# Side-chain swaps in a nanobody against a Bacteroidota F5/8 type C domain

Our target was an F5/8 type C domain-containing protein from Bacteroidota, or possibly one domain of it: MKRKLIRGIGIILCSLSAQSLSAQVTDITNNGGVKKAQFVPEKIEEDVDKLFDNNRNTKYCYGFSGNLWVQYQSPEPVIVNQYAISSANDVPERDPRNWKLLGSVDGKKWVKLDSQAKESFEERMQTKVYSFENTVPYTWYRLHITANNGDQATQLSEWRLFYEKK

Our starting binder was this nanobody: QVQLQESGGGLVQAGGSLRLSCTTSGFTSDNYMVSWFRQAPGEEREFVGAIIRDSGLTYYADSVKGRFTISRDNAKNTFYLQMNSLKTEDTAVYYCAAVEVDEGEPVNKLYWGQGTQVTVSS

Predicted starting complex, target first:
Amino acid sequence: MKRKLIRGIGIILCSLSAQSLSAQVTDITNNGGVKKAQFVPEKIEEDVDKLFDNNRNTKYCYGFSGNLWVQYQSPEPVIVNQYAISSANDVPERDPRNWKLLGSVDGKKWVKLDSQAKESFEERMQTKVYSFENTVPYTWYRLHITANNGDQATQLSEWRLFYEKK
Amino acid sequence: QVQLQESGGGLVQAGGSLRLSCTTSGFTSDNYMVSWFRQAPGEEREFVGAIIRDSGLTYYADSVKGRFTISRDNAKNTFYLQMNSLKTEDTAVYYCAAVEVDEGEPVNKLYWGQGTQVTVSS
Repeated sequence: MKRKLIRGIGIILCSLSAQSLSAQVTDITNNGGVKKAQFVPEKIEEDVDKLFDNNRNTKYCYGFSGNLWVQYQSPEPVIVNQYAISSANDVPERDPRNWKLLGSVDGKKWVKLDSQAKESFEERMQTKVYSFENTVPYTWYRLHITANNGDQATQLSEWRLFYEKK
Repeated sequence: QVQLQESGGGLVQAGGSLRLSCTTSGFTSDNYMVSWFRQAPGEEREFVGAIIRDSGLTYYADSVKGRFTISRDNAKNTFYLQMNSLKTEDTAVYYCAAVEVDEGEPVNKLYWGQGTQVTVSS
């Protein structure tokens, strides 16, 4: 059973950290890093920082031709072994379908940390959580989307990176 | 078939120094990163530090910064962990590990050595 689609995460967009009173999960994307997207939208309200504002009513959205990445550069090397993607408020065909999660120590050469294929988001503003094995601290993390669910644009409302202590 | 082989482990007194070596073979390119990990009995494996073979860029866990240095000799495909000012807490089996890196689509397999014991006595 994939234990990642967490009941209550939708409520928790703001309380992943509040729920973590006893949790062993740290939100790495709260550590003041640099957010970057491959492409900057013309609409300011759809730029990359909307992926990290804990607000599923905001989104990053850009035209899609089979290759689109967003990136988080941590101030210090950090271990990430879990991440969340939230679908945006409309147009489910723009949801990510296939992607890779990548890590880098120099921002130039990348290691594939996780990959997902044929994913879908059945509800708007739905959060899905993905876990993978990793013990290496990287400075750069990239979500590299390689397919969407059928539209000429791709969008998501949140992308968060976590470390879950075992 | 990628192979890594550690050597240089042993017994050393606290405050002393030791140099570990990791020799790599079987990579199809020079694009890989070598990492050092350590594991004490009953504990989780802990990241120590890493080096990118090509650029020589290094980084370290906070617990070893200033005491440990990673270097490499690319002609010999050998990577070194110089451990200075050793503490009893540094006692562990030390592993080297390697992963191919790429500017395109990287391989996600981490290759491990067999480990070498380091024992720091007080």

The site consisted largely of the target stretch from Lys100 to Lys112, which mixes lysines with Leu102, Val105, Trp110 and Val111, and a loop from Thr135 to Tyr138. The nanobody's CDR1 and CDR2 met target Val105 and Lys109, its CDR3 ran along Lys109 to Lys112, and its framework phenylalanines covered Thr135 to Pro137.

Nothing here was measured: every structure and binding effect was predicted by computation. Numbering is sequential along each chain and follows no antibody scheme. Each design was built from, and compared with, the best so far, which we will call the reference. All swaps were in the binder.

## Asp102Leu and Glu103Thr

Together, these CDR3 swaps were predicted to be deleterious. Asp102 had formed a backbone hydrogen bond with target Trp110, while Glu103 grazed target Lys108 to Trp110. The new design could not be placed reliably on the target, and we cannot divide the blame between its swaps.

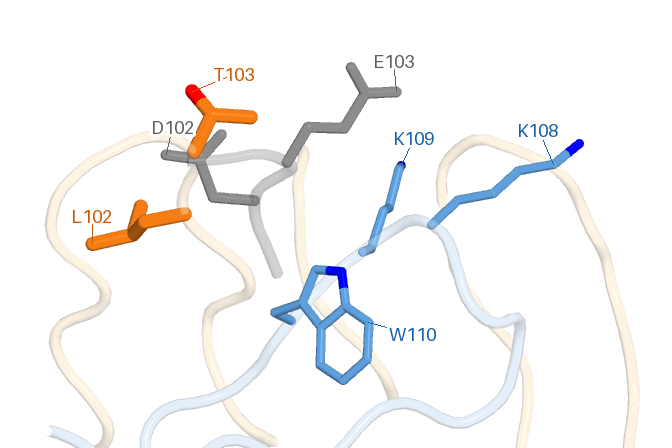
Asp102Leu and Glu103Thr near target Lys108, Lys109 and Trp110, with old side chains in gray, new ones in orange and target residues in blue. Each close-up shows one of several predicted models, with close polar atoms joined by dashes; some don't hold up in repeat predictions, and the text doesn't count them.

## Asn31Tyr

With Asn31Tyr in CDR1, predicted binding was weaker. The asparagine had hydrogen-bonded to target Lys109. No dependable pose emerged with tyrosine, but a bulky ring may be a poor substitute for a compact amide beside that lysine.

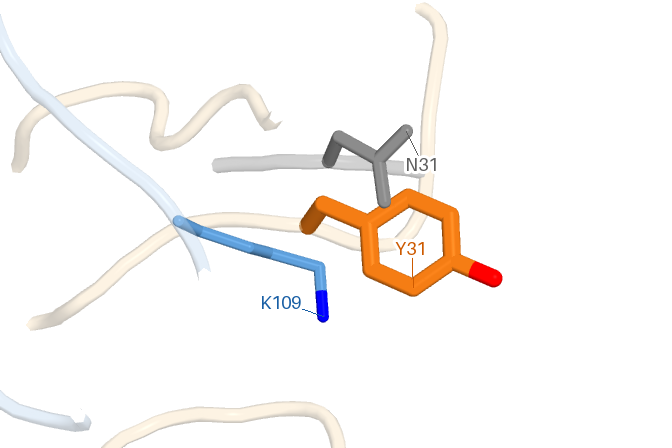
Asn31Tyr beside target Lys109.

## Ile52His and Pro106Gln

The design pairing Ile52His with Pro106Gln was inferior by the score. In CDR2, Ile52 had rested against target Val105 and Asp106; in CDR3, Pro106 had lain along target Trp110 to Lys112. Both swaps made a nonpolar contact residue more polar, so either might be responsible, and the resulting pose was uncertain.

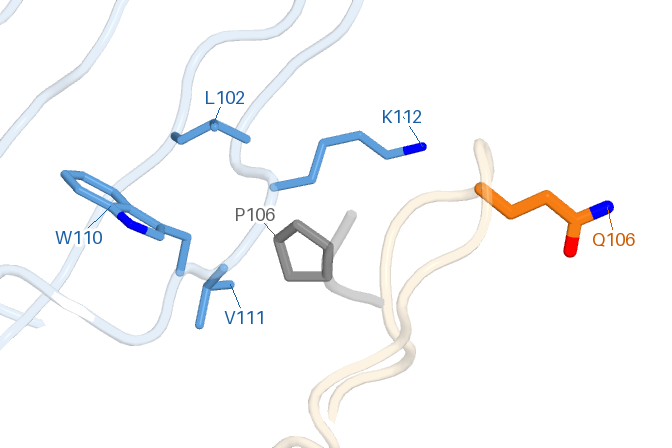
Pro106Gln, with the variant laid onto the earlier design's pose, near target Leu102, Trp110, Val111 and Lys112.

## Asp54Ser

The CDR2 swap Asp54Ser was predicted to be deleterious. Aspartate had made a salt bridge with target Lys109, which uncharged serine cannot do. That is a plausible cause, although there was no trustworthy pose in which to check it.

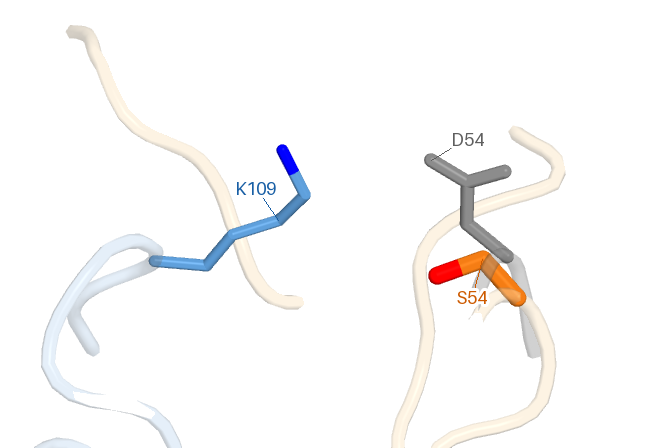
Asp54Ser beside target Lys109.

## Asp54Leu

At the same position, Asp54Leu gave weaker predicted binding than the reference. Again the complex was poorly defined. Leucine branches much as aspartate does but offers a lysine no charge, so the serine and leucine results together suggest that the carboxylate mattered.

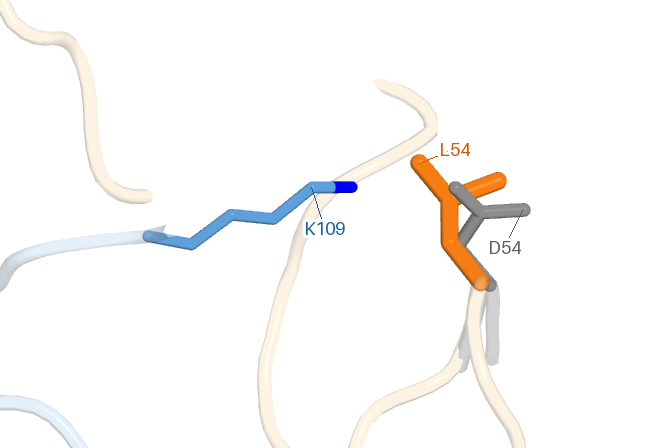
Asp54Leu near target Lys109, with the variant laid onto the earlier design's pose.

## Gly104Asn

Gly104Asn, in CDR3, was predicted to be strongly beneficial, and this design became the reference. Notice that neither residue held a steady contact with the target. The gain appeared farther along the loop, where binder Val107 formed a backbone hydrogen bond with target Lys112. Glycine allows unusual backbone freedom, so replacing it may have favored a loop shape suited to the target strand.

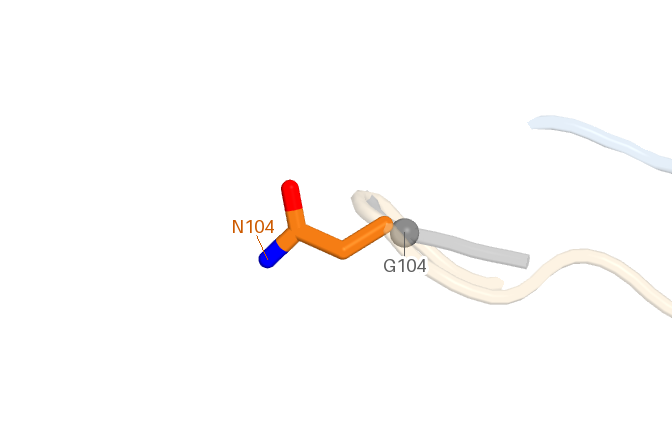
Gly104Asn, with no target residue close enough to be drawn.

## Glu105Leu

Predicted binding was much stronger with Glu105Leu, which was carried forward alongside Asn104. Glu105 had formed a salt bridge with target Lys100 in the starting design, but in the current reference it had no steady partner. Leu105 made a backbone hydrogen bond to target Lys112.

Now consider the rest of the binder. Pro106 left target Leu102, Trp110 and Val111, while Glu103 settled against target Leu102 and formed a salt bridge with Lys100. Binder Met33 also reached target Tyr138. The benefit probably came from this rearrangement more than from hydrophobic packing by the leucine itself.

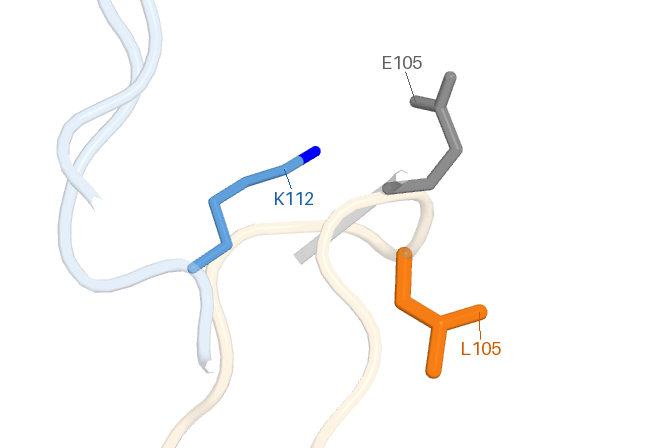
Glu105Leu beside target Lys112, with the old binder laid onto the new pose.

## Ser35Asp and Asp54Glu

Combining Ser35Asp in CDR1 with Asp54Glu in CDR2 gave a design far inferior by the score. The contacts do not explain it: residue 35 still only brushed target Val136, and Glu54 kept the salt bridge to target Lys109. A charge near valine or a longer acid could have been costly, but neither swap was tested alone.

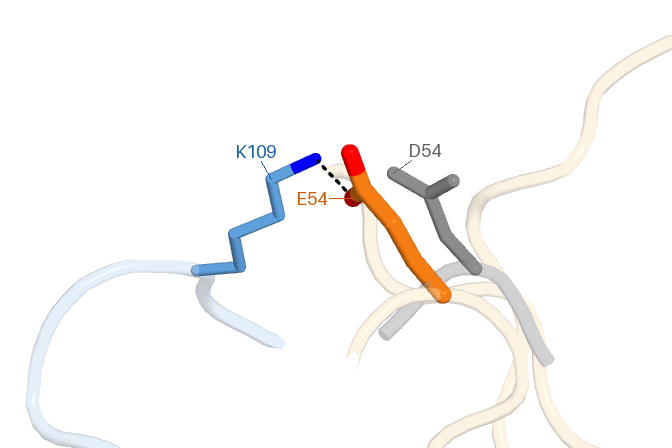
Asp54Glu beside target Lys109.

## Glu100Val

Glu100Val, in CDR3, made predicted binding much weaker. The glutamate had scarcely touched target Val111, and the valine design had no reliable pose, so direct contacts tell us little. Perhaps Glu100 supported the loop's shape, or its charge suited this lysine-rich site.

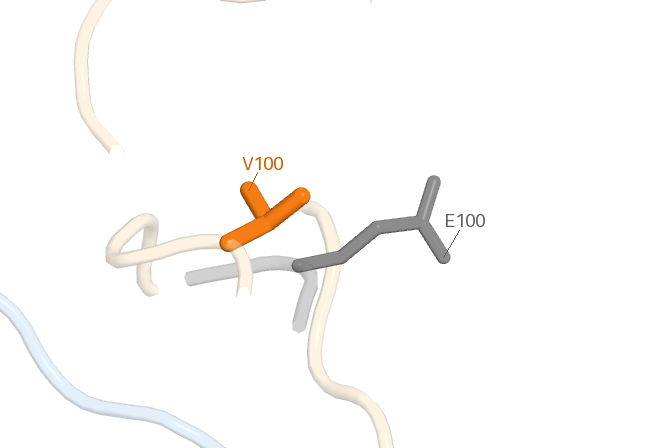
Glu100Val, with no target residue near enough to appear.

## Leu110Arg

Toward the end of CDR3, Leu110Arg was predicted to be strongly deleterious. Leucine had packed against target Val136, whereas the arginine design could not be positioned with confidence. A long, charged side chain was probably a poor partner for that nonpolar surface.

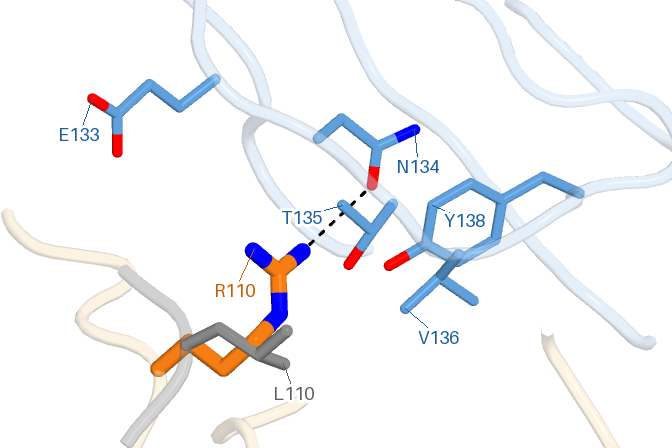
Leu110Arg near target Glu133, Asn134, Thr135, Val136 and Tyr138.

## Val101Trp

The CDR3 swap Val101Trp left the design far inferior by the score. Locally it looked attractive: tryptophan kept valine's packing against target Lys109, Trp110 and Val111 and added a hydrogen bond to the Trp110 backbone. But the pose shifted. Binder Asp102 lost its backbone bond to target Trp110, and binder Glu103 lost its hold on target Lys100 and Leu102. The large ring apparently found room at its neighbors' expense.

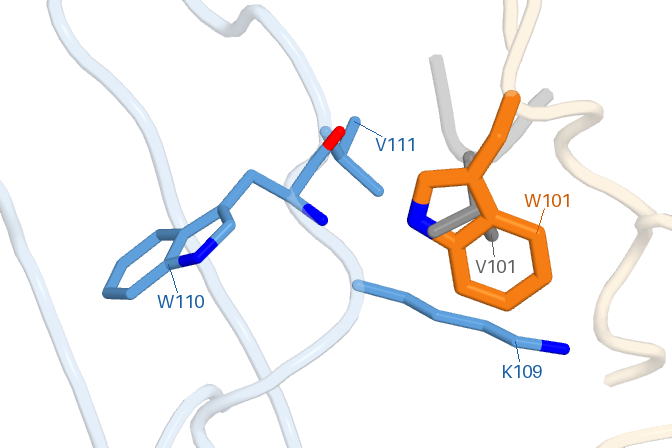
Val101Trp against target Lys109, Trp110 and Val111.

## Met33Leu and Ile52Leu

Met33Leu in CDR1 and Ile52Leu in CDR2 were together predicted to be beneficial, and both joined Asn104 and Leu105 in the reference. Each position touched target Val105 before and after, and residue 33 actually gave up its contact with target Tyr138. The leucines may have fitted the valine more comfortably, but the contacts show no obvious gain, and neither swap can take sole credit.

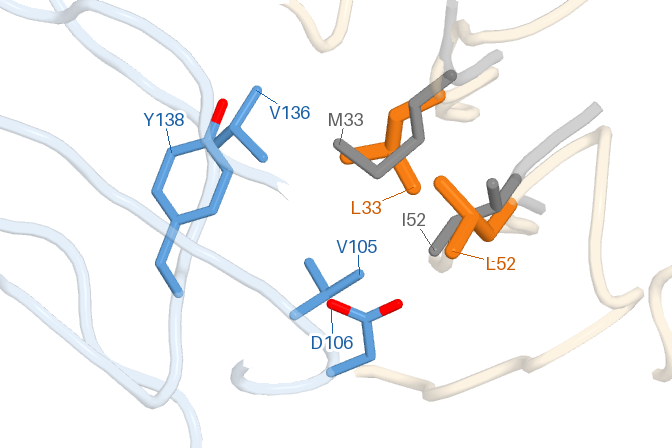
Met33Leu and Ile52Leu near target Val105, Asp106, Val136 and Tyr138.

## Asp102Phe

With Asp102Phe, predicted binding was much weaker. The backbone bond to target Trp110 survived, but the surrounding loop changed. Binder Pro106 returned to target Leu102, Trp110 and Val111, binder Val101 came off Trp110, and binder Glu103 lost both its Lys100 salt bridge and its Leu102 packing. Aspartate may have helped maintain the loop's arrangement, a reading compatible with the earlier design containing Asp102Leu.

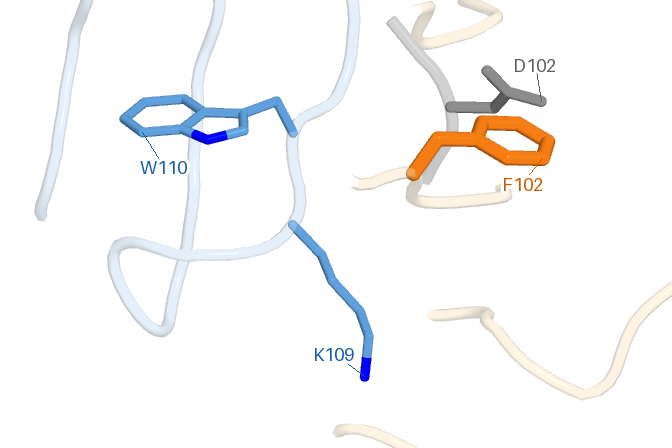
Asp102Phe beside target Lys109 and Trp110.

## Asn104Gln

Asn104Gln was predicted to be neutral, so the reference kept asparagine. Both amides only skimmed target Lys100 and Lys112. That fits the idea that the earlier gain here came from replacing glycine, with side-chain length mattering little.

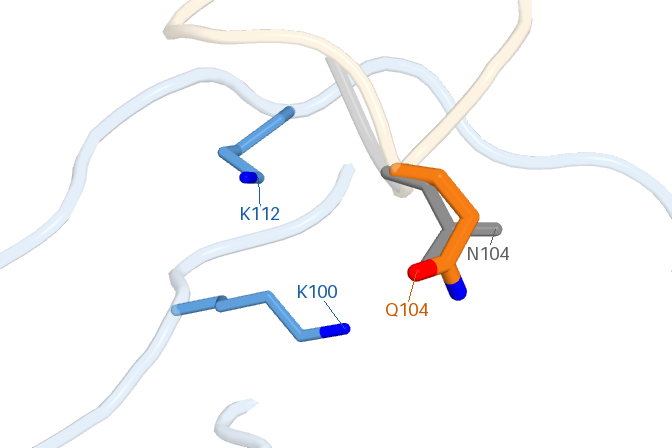
Asn104Gln near target Lys100 and Lys112.

## Asn108His

Predicted binding was essentially unchanged by Asn108His in CDR3, and the swap was not retained. Asparagine had packed against target Val111 and Lys112 and formed a backbone hydrogen bond with the latter; histidine made only glancing contact with Lys112. Why that loss cost so little is unclear from the contacts.

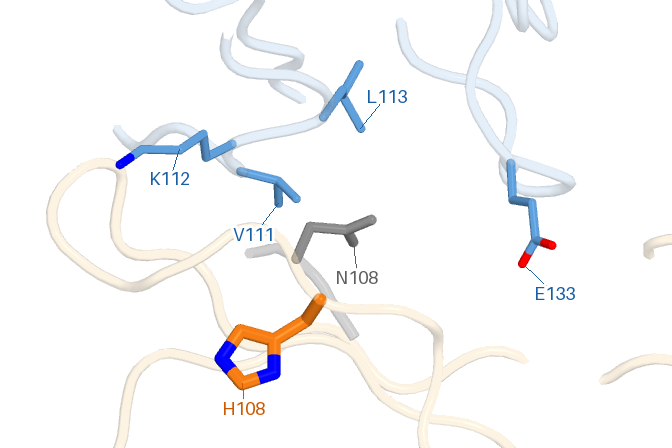
Asn108His near target Val111, Lys112, Leu113 and Glu133.

## Leu110Ile

Leu110Ile was about level with the reference by the score, and leucine stayed. Packing against target Val136 gave way to light contact with Asn134, Thr135 and Val136. Recall the arginine result: nonpolar character seemed to count for more here than a close fit.

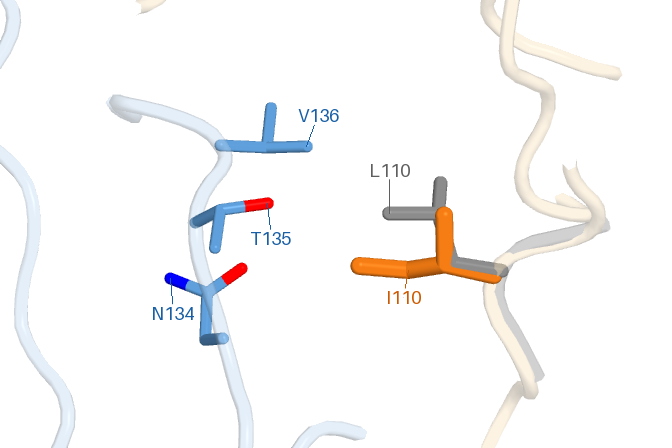
Leu110Ile beside target Asn134, Thr135 and Val136.

## Pro106Leu and Asn108Gly

This pair of CDR3 swaps was predicted to be strongly deleterious. Residue 106 remained at the fringe of target Lys112, while Gly108 lost asparagine's packing and backbone bond. Binder Leu105 gained contact with target Leu102, but binder Glu103 parted from Lys100 and Leu102, and binder Val101 from target Trp110. Since histidine had shed similar contacts at 108 without penalty, a likelier cause was a looser loop, from removing proline, adding glycine or both.

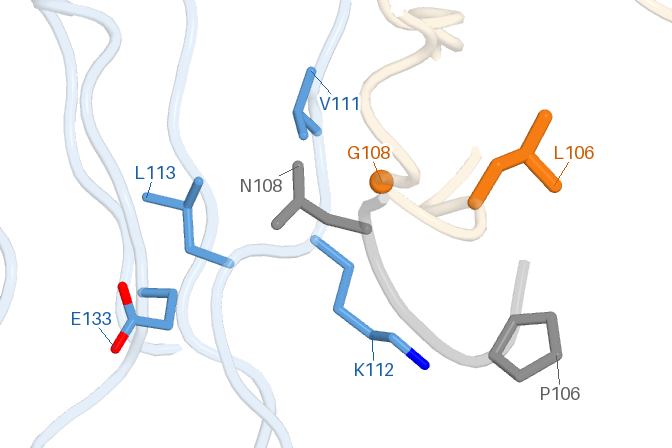
Pro106Leu and Asn108Gly near target Val111, Lys112, Leu113 and Glu133.

## Val101Met

Val101Met was predicted to be neutral, leaving the reference as it was. Methionine covered target Lys109, Trp110 and Val111, as valine had. Binder Glu103 lost a backbone hydrogen bond to target Lys112 but kept its salt bridge. A flexible chain could apparently fit where tryptophan's rigid ring had disturbed the pose.

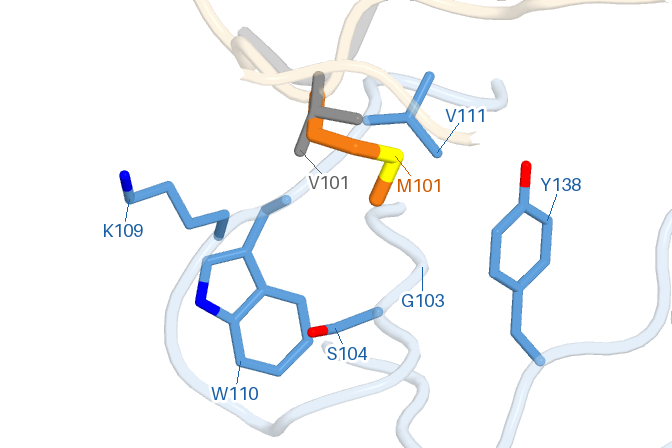
Val101Met among target residues including Lys109, Trp110, Val111 and Tyr138.

## Met33Leu, Ile52Leu, Gly104Asn and Glu105Leu

The best design overall carried these four swaps. It was far superior to the start by the score, and its interface was predicted with confidence.

Here is its sequence: QVQLQESGGGLVQAGGSLRLSCTTSGFTSDNYLVSWFRQAPGEEREFVGAILRDSGLTYYADSVKGRFTISRDNAKNTFYLQMNSLKTEDTAVYYCAAVEVDENLPVNKLYWGQGTQVTVSS

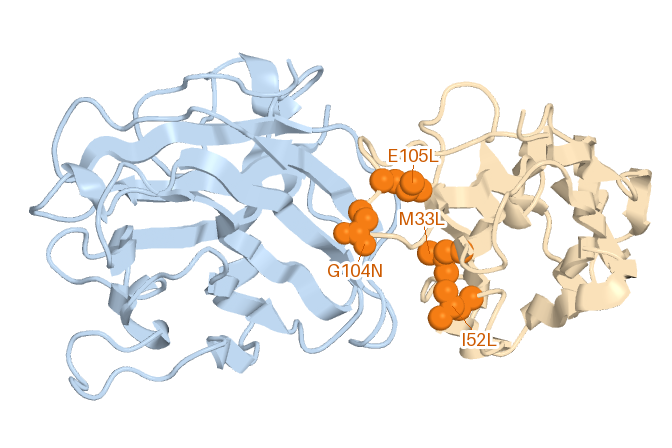
The whole final complex, with the target in pale blue, the binder in pale orange and the side chains that differ from the start as orange spheres.

So what does this target want from a binder? The predictions favored acids facing its lysines: binder Asp54, accompanied by the small amide of Asn31, at target Lys109, and binder Glu103 at target Lys100. They also favored moderately sized nonpolar side chains, with leucines at 33 and 52 against target Val105, valine or methionine at 101 over target Lys109 to Val111, and leucine or isoleucine at 110 near target Val136. Binder Phe37, Phe47 and Tyr59 supplied aromatic packing around target Thr135 to Pro137, though they were never varied.

The largest predicted gains appeared to come from arranging CDR3 so that its backbone bonded to target Trp110 and Lys112. The favored loop had asparagine or glutamine at 104 and leucine at 105, and it retained Glu100, Asp102 and Pro106.

On the binder, the predictions argued against removing the acid at 54, putting large rings at 31, 101 or 102, and placing valine at 100 or arginine at 110. They also argued for judging each swap by the whole loop, because every design that broke the salt bridge from binder Glu103 to target Lys100 had much weaker predicted binding, even when it gained contacts elsewhere.